The target is TRAF-interacting protein with FHA domain-containing protein A, from Ictaluridae.

Target sequence: MLAVSQTMVTEESLTCLHIQLYHPDQSTQPLFSFLRMKEPYKISVEDPIRLGRDGQSCSFVLNDTRVSRKQLSIQGYRKAGSPNLHFTVQNMSQRSKVMVNGYELGHLERADLQEKALLRFSKYELLIWQEPGEAQERFEVLFEKLNVSPSREMGIDVPCRIAVMDTGVRNCQNGPPMIPEPLESDETLYM

Starting binder: QSLEEQYEALFQEMYQTYQSMLNAPGGGDDDLEYDEEASKRIYATTEYYAARLAAIKEQIRRAQ

A model of the two together, with the target as the first chain:
């Protein structure tokens, strides 16, 4: 009944970039208020995706003053002999680095996005995976908020940050491994 | 002035208010130091609009 017969050969599927976001403070700070979740954006391959805190220069805004005005861009392109769109990411920030699957991108440095990629900057983690489509001129972006850190689930350790206070009372020297060690008298509050 | 038009108008107001709070005088591109009080004001403003937008969305849903 769906006039599905009319769609059998005439429509090309769009590649979908799934961008799954995580930040440890996402439940107490409205970091993603300008992003539509679970609702695709349709984008021309010719238009770069820009992400940052500035709404005049970025297509996607993070509500966080610690994020660069222009943090990164993602550009789709066609490659001869390939049936699928390909994407690069470029770090636009002068002040912060973008990690892509463990590789560090400095200002204006670029990397090709593999089919699944983990981007990290500041405390943000973006798990980007591509659902390939046939169309060569347009694609979709779909945002989703993650409840848990993807780097921790993928076995990439997140550095522990232990606050060092100048009160002179704490002797939290020599950050030990995560494995409990009987010598450390008290470590539970600073993990 | 439909509920959908009220929603869009309020969203645009939120966006413009946010952008104006970001347009502080300063030095280079990303040279602003983190300002906890300014961030708290931006977050409070964004949360205020988000609550009102959610209320309108619920009214739209109920009218269907």
């Amino acid at each position: 009944m769906l006039a599905v017969s009319q769609t059998m050969v005439t429509e090309e599927s769009l590649t979908c970039l799934h961008i799954q976001l995580y930040h440890p403070d996402q439940s107490t700070q409205p970091l993603f208020s300008f992003l539509r979740m679970k609702e695709p954006y349709k984008i021309s391959v010719e238009d770069p995706i820009r992400l940052g805190r500035d709404g005049q220069s970025c297509s996607f805004v993070l509500n966080d003053t610690r994020v660069s005005r222009k943090q990164l861009s993602i550009q789709g392109y066609r490659k001869a002999g390939s049936p699928n769109l390909h994407f690069t990411v470029q770090n636009m920030s002068q002040r912060s680095k973008v990690m892509v699957n463990g590789y560090e991108l400095g200002h204006l440095e670029r990397a090709d996005l593999q089919e699944k990629a983990l981007l990290r900057f500041s405390k943000y983690e973006l798990l980007i995976w591509q659902e390939p489509g046939e169309a060569q001129e347009r694609f979709e972006v779909l945002f989703e908020k993650l409840n848990v850190s993807p780097s921790r689930e993928m076995g990439i350790d997140v550095p522990c940050r232990i606050a060092v206070m100048d009160t002179g009372v704490r002797n939290c020297q020599n950050g030990p491994p995560m494995i409990p060690e009987p010598l450390e008298s008290d470590e539970t509050l600073y993990m | 002035q439909s509920l959908e038009e009220q929603y869009e108008a309020l969203f645009q107001e939120m966006y413009q208010t946010y952008q104006s709070m970001l347009n502080a005088p300063g030095g280079g591109d990303d040279d602003l130091e983190y300002d906890e009080e300014a961030s708290k004001r931006i977050y409070a403003t964004t949360e205020y609009y988000a609550a009102r937008l959610a209320a309108i969305k619920e009214q739209i849903r109920r009218a269907q």

All structures and binding outcomes here are computed, not measured.

## Mutant 1

Asp31→Tyr/Tyr34→Asp changes the loop between the binder's two helices. Asp31 only grazes target Arg95, while Tyr34 rests against target Arg66.

On the matter of this pair, predicted binding suffers badly, and the starting design remains the incumbent. The mutant has no reliable bound position. Losing the ring beside Arg66 may be responsible, but the two replacements cannot be separated here.

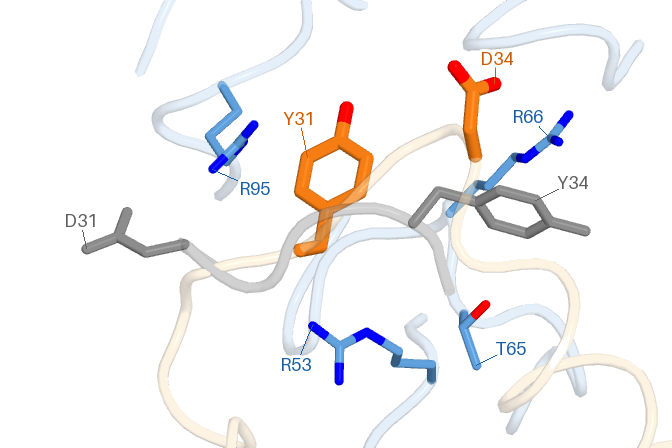
Asp31→Tyr/Tyr34→Asp laid onto the earlier design's pose near target Arg66 and Arg95, with old side chains gray, new ones orange and target residues blue. Each close-up shows one of several predicted models, with close polar atoms joined by dashes; the text follows the consensus of the predictions, so the two can differ.

## Mutant 2

Tyr34→Glu, made alone, puts an acid in place of the ring that lies against target Arg66.

The replacement is likely a major setback for binding and is dropped. Again no dependable complex emerges. An acid beside an arginine looks attractive, but both acids tried here fare poorly, suggesting that the flat aromatic surface matters more than opposite charge.

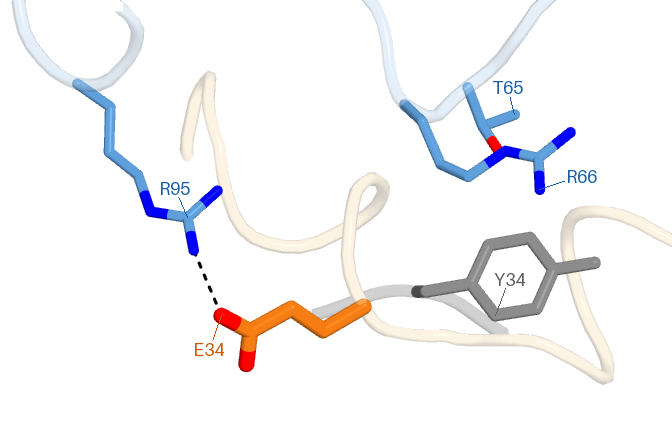
Tyr34→Glu with target Thr65, Arg66 and Arg95.

## Mutant 3

Tyr15→Lys/Asp29→Gln/Tyr43→Asn spans the binder. In helix 1, Tyr15 contacts target Phe34 and hydrogen-bonds to the backbone of target Gly55. Loop residue Asp29 brushes target Arg53 and Arg69. In helix 2, Tyr43 covers target Gln29, Pro30 and Asn63, hydrogen-bonding to Gln29.

The prediction: a far worse binder, which is discarded. Its placement on the target is uncertain. A charged lysine may suit the greasy Phe34 surface poorly, though any of the three replacements could contribute.

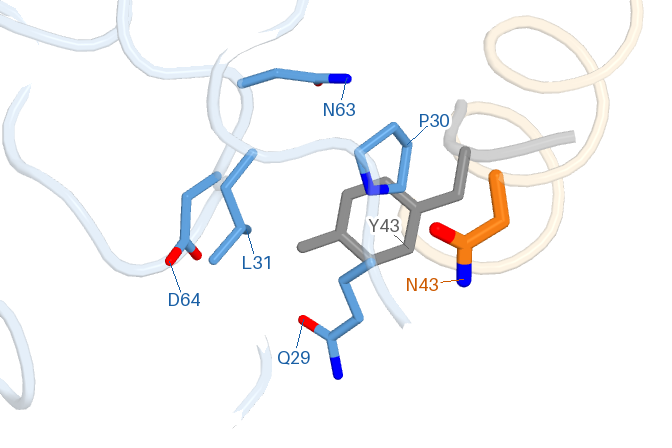
Tyr43→Asn laid onto the earlier design's pose near target Gln29, Pro30 and Asn63.

## Mutant 4

Asp30→Leu removes a well-connected loop side chain. Asp30 forms a salt bridge with target Arg53 and hydrogen bonds with target Ser68, Arg69 and Arg95, the last through its own backbone.

Where this replacement is made, predicted affinity is roughly preserved, and the incumbent stays. Leu30 makes no lasting contact with the target. The aspartate's network therefore seems dispensable, perhaps because exposed polar contacts gain little over contacts with water.

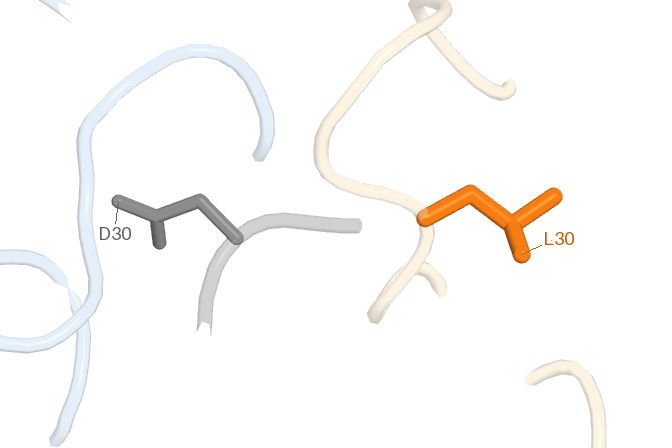
Asp30→Leu, with the old binder laid onto the new pose and no target residue close enough to draw.

## Mutant 5

Ser39→Gln/Thr46→Ile alters helix 2. Ser39 hydrogen-bonds to target Thr65, and Thr46 touches target Pro30 and hydrogen-bonds to target Asn63.

The computed comparison places the pair above the incumbent, and both replacements are carried forward. Gln39 lies against Thr65 and bonds to both its side chain and its backbone. Ile46 gives up the Asn63 bond but bridges Pro30 and target Phe34, and binder Tyr34 gains a hydrogen bond to target Arg66. Longer polar reach and better nonpolar coverage are both plausible causes.

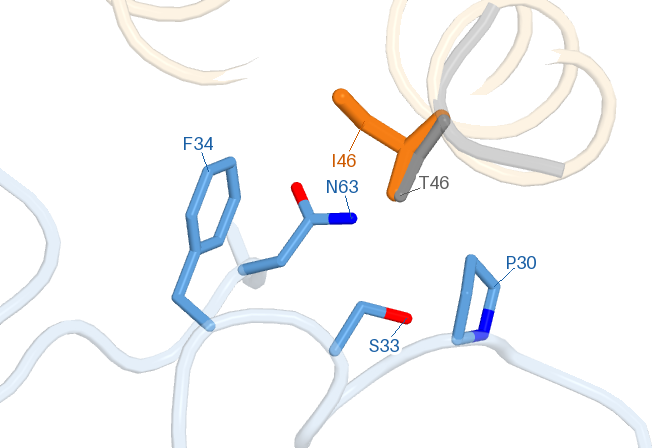
Thr46→Ile with target Pro30, Phe34 and Asn63.

## Mutant 6

Leu32→Glu/Gln39→Ile/Ile42→Gln changes the loop and helix 2. Leu32 bonds through its backbone to target Arg95, Gln39 bonds to target Thr65, and Ile42 just reaches target Asn63 and Thr65.

Predicted binding suffers heavily, so the incumbent stands. No trustworthy pose is found. Isoleucine cannot make glutamine's side-chain hydrogen bonds, and making positions 32 and 42 polar may also loosen the binder's own packing.

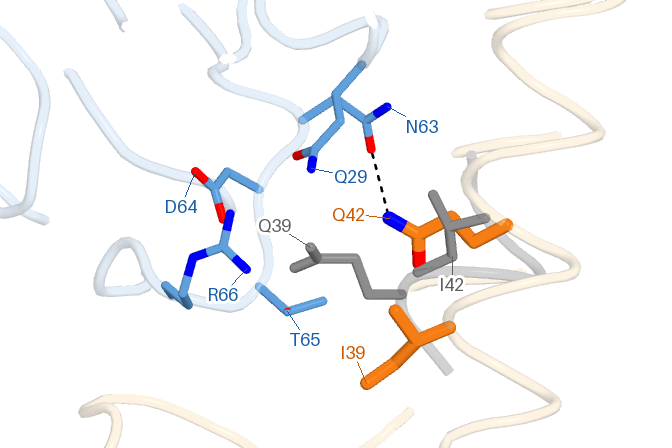
Gln39→Ile/Ile42→Gln with target Asn63, Thr65 and Arg66.

## Mutant 7

Tyr18→Val/Leu32→Trp/Ile46→Leu includes a central residue of helix 1. Tyr18 lies across target Phe34, Val61 and Asn63 and hydrogen-bonds to the backbone of target Arg53. Leu32 has its backbone bond to target Arg95, and Ile46 spans target Pro30 and Phe34.

The combination is likely a setback for binding and is not kept. Val18 reaches only Phe34, Trp32 retains the backbone bond, and Leu46 trades Phe34 for Asn63. Binder Tyr15 also loses hold of target Gly55. Valine's short reach and missing hydroxyl are a plausible part of the cost.

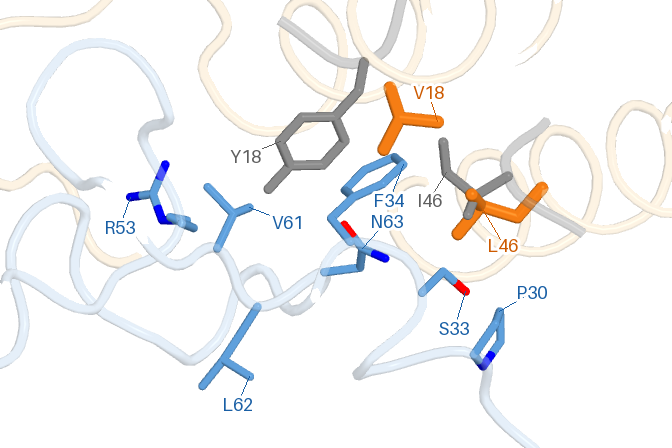
Tyr18→Val/Ile46→Leu with target Pro30, Phe34, Arg53, Val61 and Asn63.

## Mutant 8

Tyr43→Asp shrinks a helix 2 side chain that covers target Gln29, Pro30 and Asn63 and hydrogen-bonds to Gln29 and the Asn63 backbone.

The prediction: a better binder, which becomes the incumbent. Asp43 lets go of Gln29, stays against Pro30 and bonds to the Asn63 side chain. In the loop, binder Asp29 gains a backbone bond to target Arg53, while binder Tyr34 loses its hydrogen bond to target Arg66. A short acid seems to fit beside Asn63 better than a ring. The similarly sized asparagine of mutant 3 came with other replacements, so it is no clean comparison.

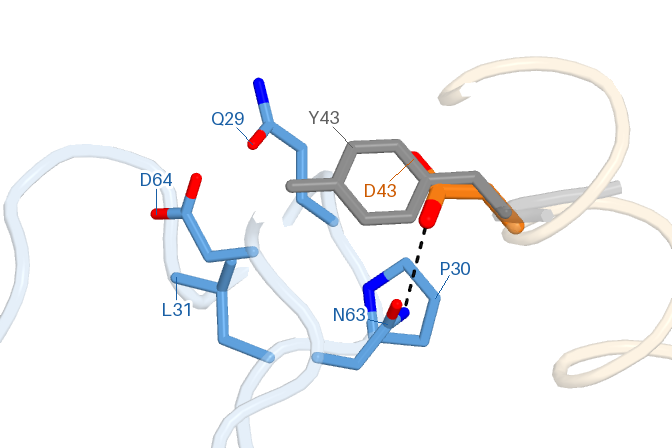
Tyr43→Asp with target Gln29, Pro30 and Asn63.

## Mutant 9

Leu22→Ile/Ile42→Val makes a conservative change in each helix. Leu22 skims target Arg53 and Asp54, and Ile42 skims target Asn63.

With both in place, affinity is expected to stay about the same, and the incumbent is retained. Ile22 settles against Arg53 and makes a backbone bond to target Arg69, while Val42 remains marginal. Binder Asp29 and Asp30 lose hydrogen bonds, so gains and losses may cancel.

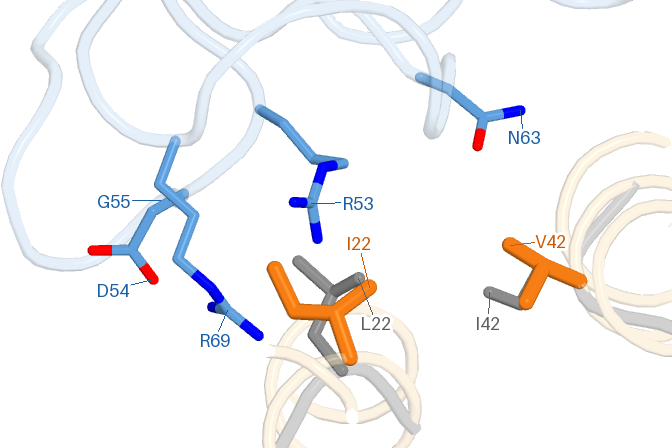
Leu22→Ile/Ile42→Val with target Arg53, Asp54, Asn63 and Arg69.

## Mutant 10

Gln19→Leu/Gly28→Tyr affects helix 1 and the loop. Gln19 hydrogen-bonds to target Asp54 and the backbone of target Gly55, and lies against target Gln56. Gly28 bonds through its backbone to target Arg69.

Modelled against the target, the pair falls far below the incumbent and is dropped. Leu19 keeps only the Gln56 contact, Tyr28 merely brushes Arg69 and target Arg53, and binder Asp29 loses its bond to Arg53. Leucine cannot satisfy this polar target loop, and tyrosine may restrict a bend that glycine allows. Either could explain the loss.

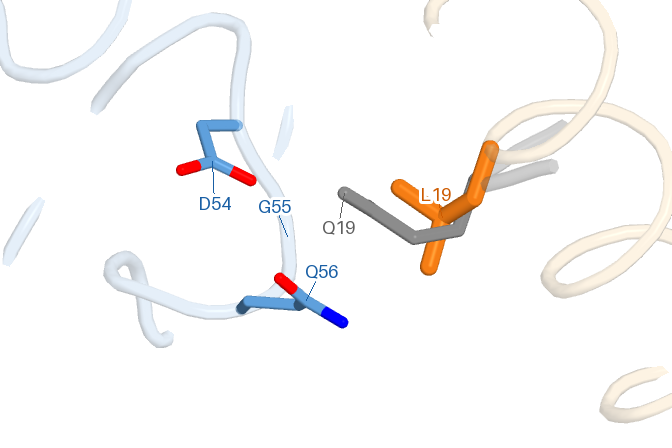
Gln19→Leu with target Asp54, Gly55 and Gln56.

## Mutant 11

Tyr15→Met/Pro25→Ile/Asp30→Glu changes helix 1 and the loop. Tyr15 contacts target Phe34 and bonds to the backbone of target Gly55. Pro25, at the end of the helix, has no consistent partner. Asp30 pairs with target Arg53 and touches target Ser68 and Arg69.

Predicted binding improves, and all three replacements enter the incumbent. Met15 lies on Phe34 and target Val61, Ile25 grazes target Thr65, and Glu30 exchanges the salt bridge for a backbone bond to target Arg95. Binder Gly27 and Leu32 now engage Arg53. Flexible, nonpolar methionine may suit the Phe34 patch, or the loop may sit better; no replacement can be credited alone.

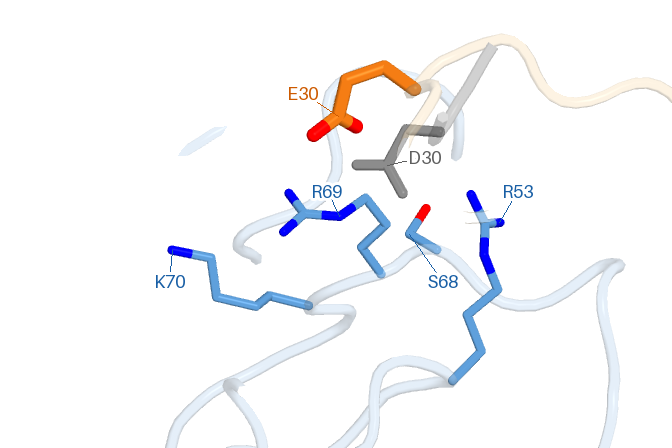
Asp30→Glu with target Arg53, Ser68 and Arg69.

## Mutant 12

Gly28→Asp/Asp29→Trp/Ile46→Leu alters the loop and helix 2. Gly28 is in slight contact with target Arg69, Asp29 bonds through its backbone to target Arg53, and Ile46 spans target Pro30 and Phe34.

This mutant is likely a step back in binding and is set aside. Asp28 and Trp29 keep much the same contacts, while Leu46 leaves Pro30 for target Asn63. Binder Asp31 gains a salt bridge to target Arg95, but binder Glu30 and Leu32 lose their backbone bonds to it. The new charge pair apparently does not offset the other changes.

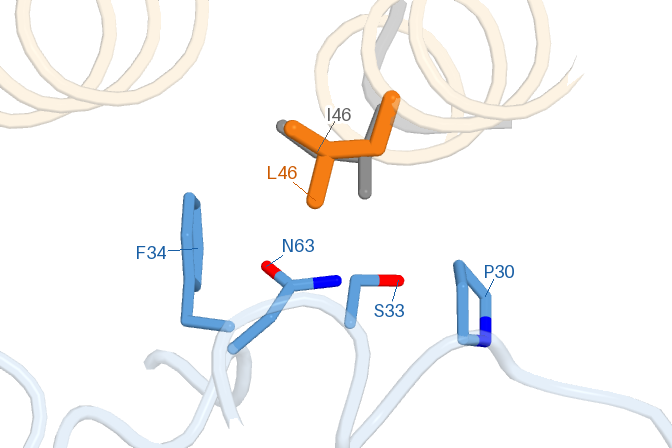
Ile46→Leu with target Pro30, Phe34 and Asn63.

## Mutant 13

Leu22→Val/Gly28→Phe/Asp43→Glu touches both helices and the loop. Leu22 now rests on target Arg53, Gly28 grazes target Arg69, and Asp43 contacts target Pro30 and bonds to target Asn63.

The prediction: a worse binder, leaving the incumbent in place. Val22 hardly reaches Arg53, and Phe28 adds no firm contact. Glu43 lies against Pro30 and target Gln29 without the Asn63 bond. Its extra carbon may carry the acid too far, though the other replacements could share the cost.

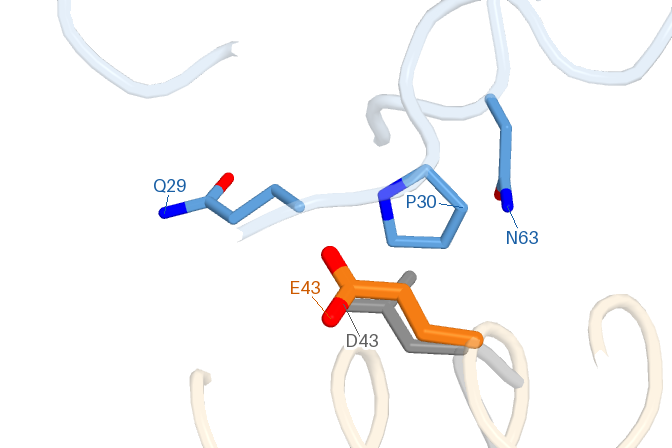
Asp43→Glu with target Gln29, Pro30 and Asn63.

## Mutant 14

Asp43→Met, made alone, puts a longer, nonpolar side chain in place of the acid that touches target Pro30 and bonds to target Asn63.

Here predicted affinity drops sharply, and Asp43 stays. Like glutamate, Met43 contacts Pro30 and target Gln29 but lacks the Asn63 bond. Binder Glu30 and Leu32 also lose their backbone bonds to target Arg95. This supports the inference that a short acid bonded to Asn63 is worth more than added surface.

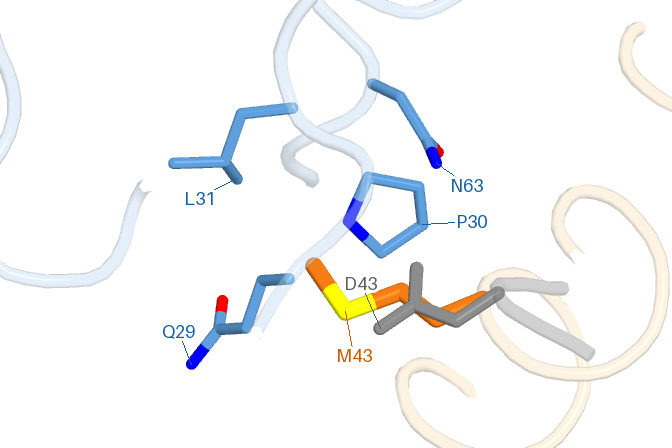
Asp43→Met with target Gln29, Pro30 and Asn63.

## Mutant 15

Leu22→Tyr/Asp29→Pro/Ile46→Leu changes two partners of target Arg53: Leu22 leans on it and Asp29 bonds to it through the backbone. Ile46 covers target Pro30 and Phe34.

The computed comparison puts this mutant well below the incumbent, and it is discarded. Tyr22 extends to target Asp54, and Leu46 adds target Asn63. However, Pro29 and binder Gly27 lack the backbone bonds to Arg53, and binder Glu30 loses its bond to target Arg95. Proline may force the loop out of shape, which a new salt bridge from binder Glu8 to target Arg36 does not appear to offset.

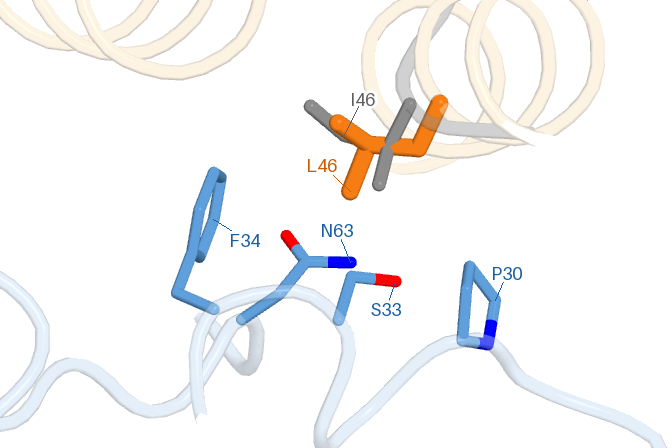
Ile46→Leu with target Pro30, Phe34 and Asn63.

## Mutant 16

Met14→Lys/Ile25→Phe/Glu47→Ala alters both helices. Met14 sits against target Phe34, Ile25 brushes target Thr65, and Glu47 lies against target Pro30.

Predicted binding suffers greatly, and the incumbent is unchanged. Lys14 keeps Phe34 and adds hydrogen bonds to target Ser33, but Phe25 and Ala47 have no stable partners. The binder's loop loses contacts with target Arg53 and Arg95. Charge beside Phe34, reduced cover over Pro30 and the shifted loop could each contribute.

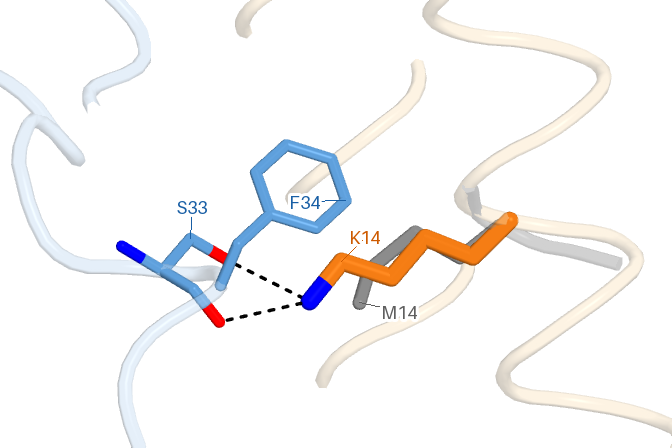
Met14→Lys with target Ser33 and Phe34.

## Final design

The best design overall is mutant 11, which carries Tyr15→Met/Pro25→Ile/Asp30→Glu/Ser39→Gln/Tyr43→Asp/Thr46→Ile. It is predicted to bind far better than the starting design, with a confidently modelled interface.

Final binder: QSLEEQYEALFQEMMQTYQSMLNAIGGGDEDLEYDEEAQKRIDATIEYYAARLAAIKEQIRRAQ

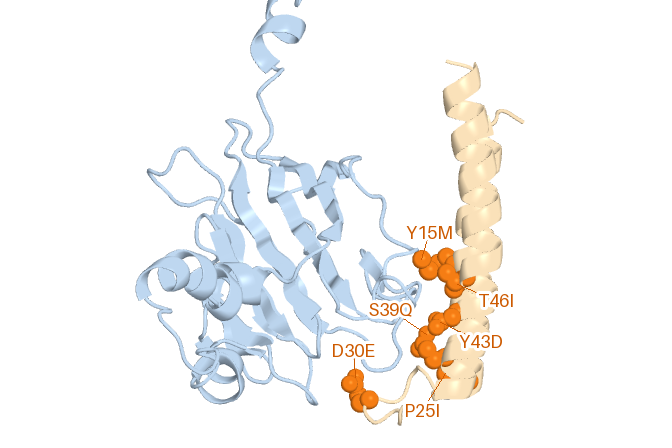
The final complex, with the target pale blue, the binder pale orange and side chains that differ from the start as orange spheres.

## What the target wants

The predictions favor nonpolar cover over target Pro30, Phe34 and Val61, supplied by binder Phe11, Met14, Met15, Tyr18 and Ile46. Tyr18 also bonds to the backbone of target Arg53. Around this patch they favor polar side chains of suitable length: binder Gln19 for target Asp54, Gly55 and Gln56, binder Gln39 for target Asn63 and Thr65, and binder Asp43 for target Asn63.

In the binder's loop, they favor Tyr34 against target Arg66 and a shape that offers backbone bonds to target Arg53 and Arg95. A salt bridge from binder position 30 appears optional.

The clearest things to avoid are glutamate at binder position 34 and methionine at 43, each tested alone. Lysine at 14 or 15, leucine at 46, replacements of Gly28, and nonpolar residues at 19 or 39 appear only in mutants predicted to bind worse, but always alongside other replacements, so those cautions are less certain.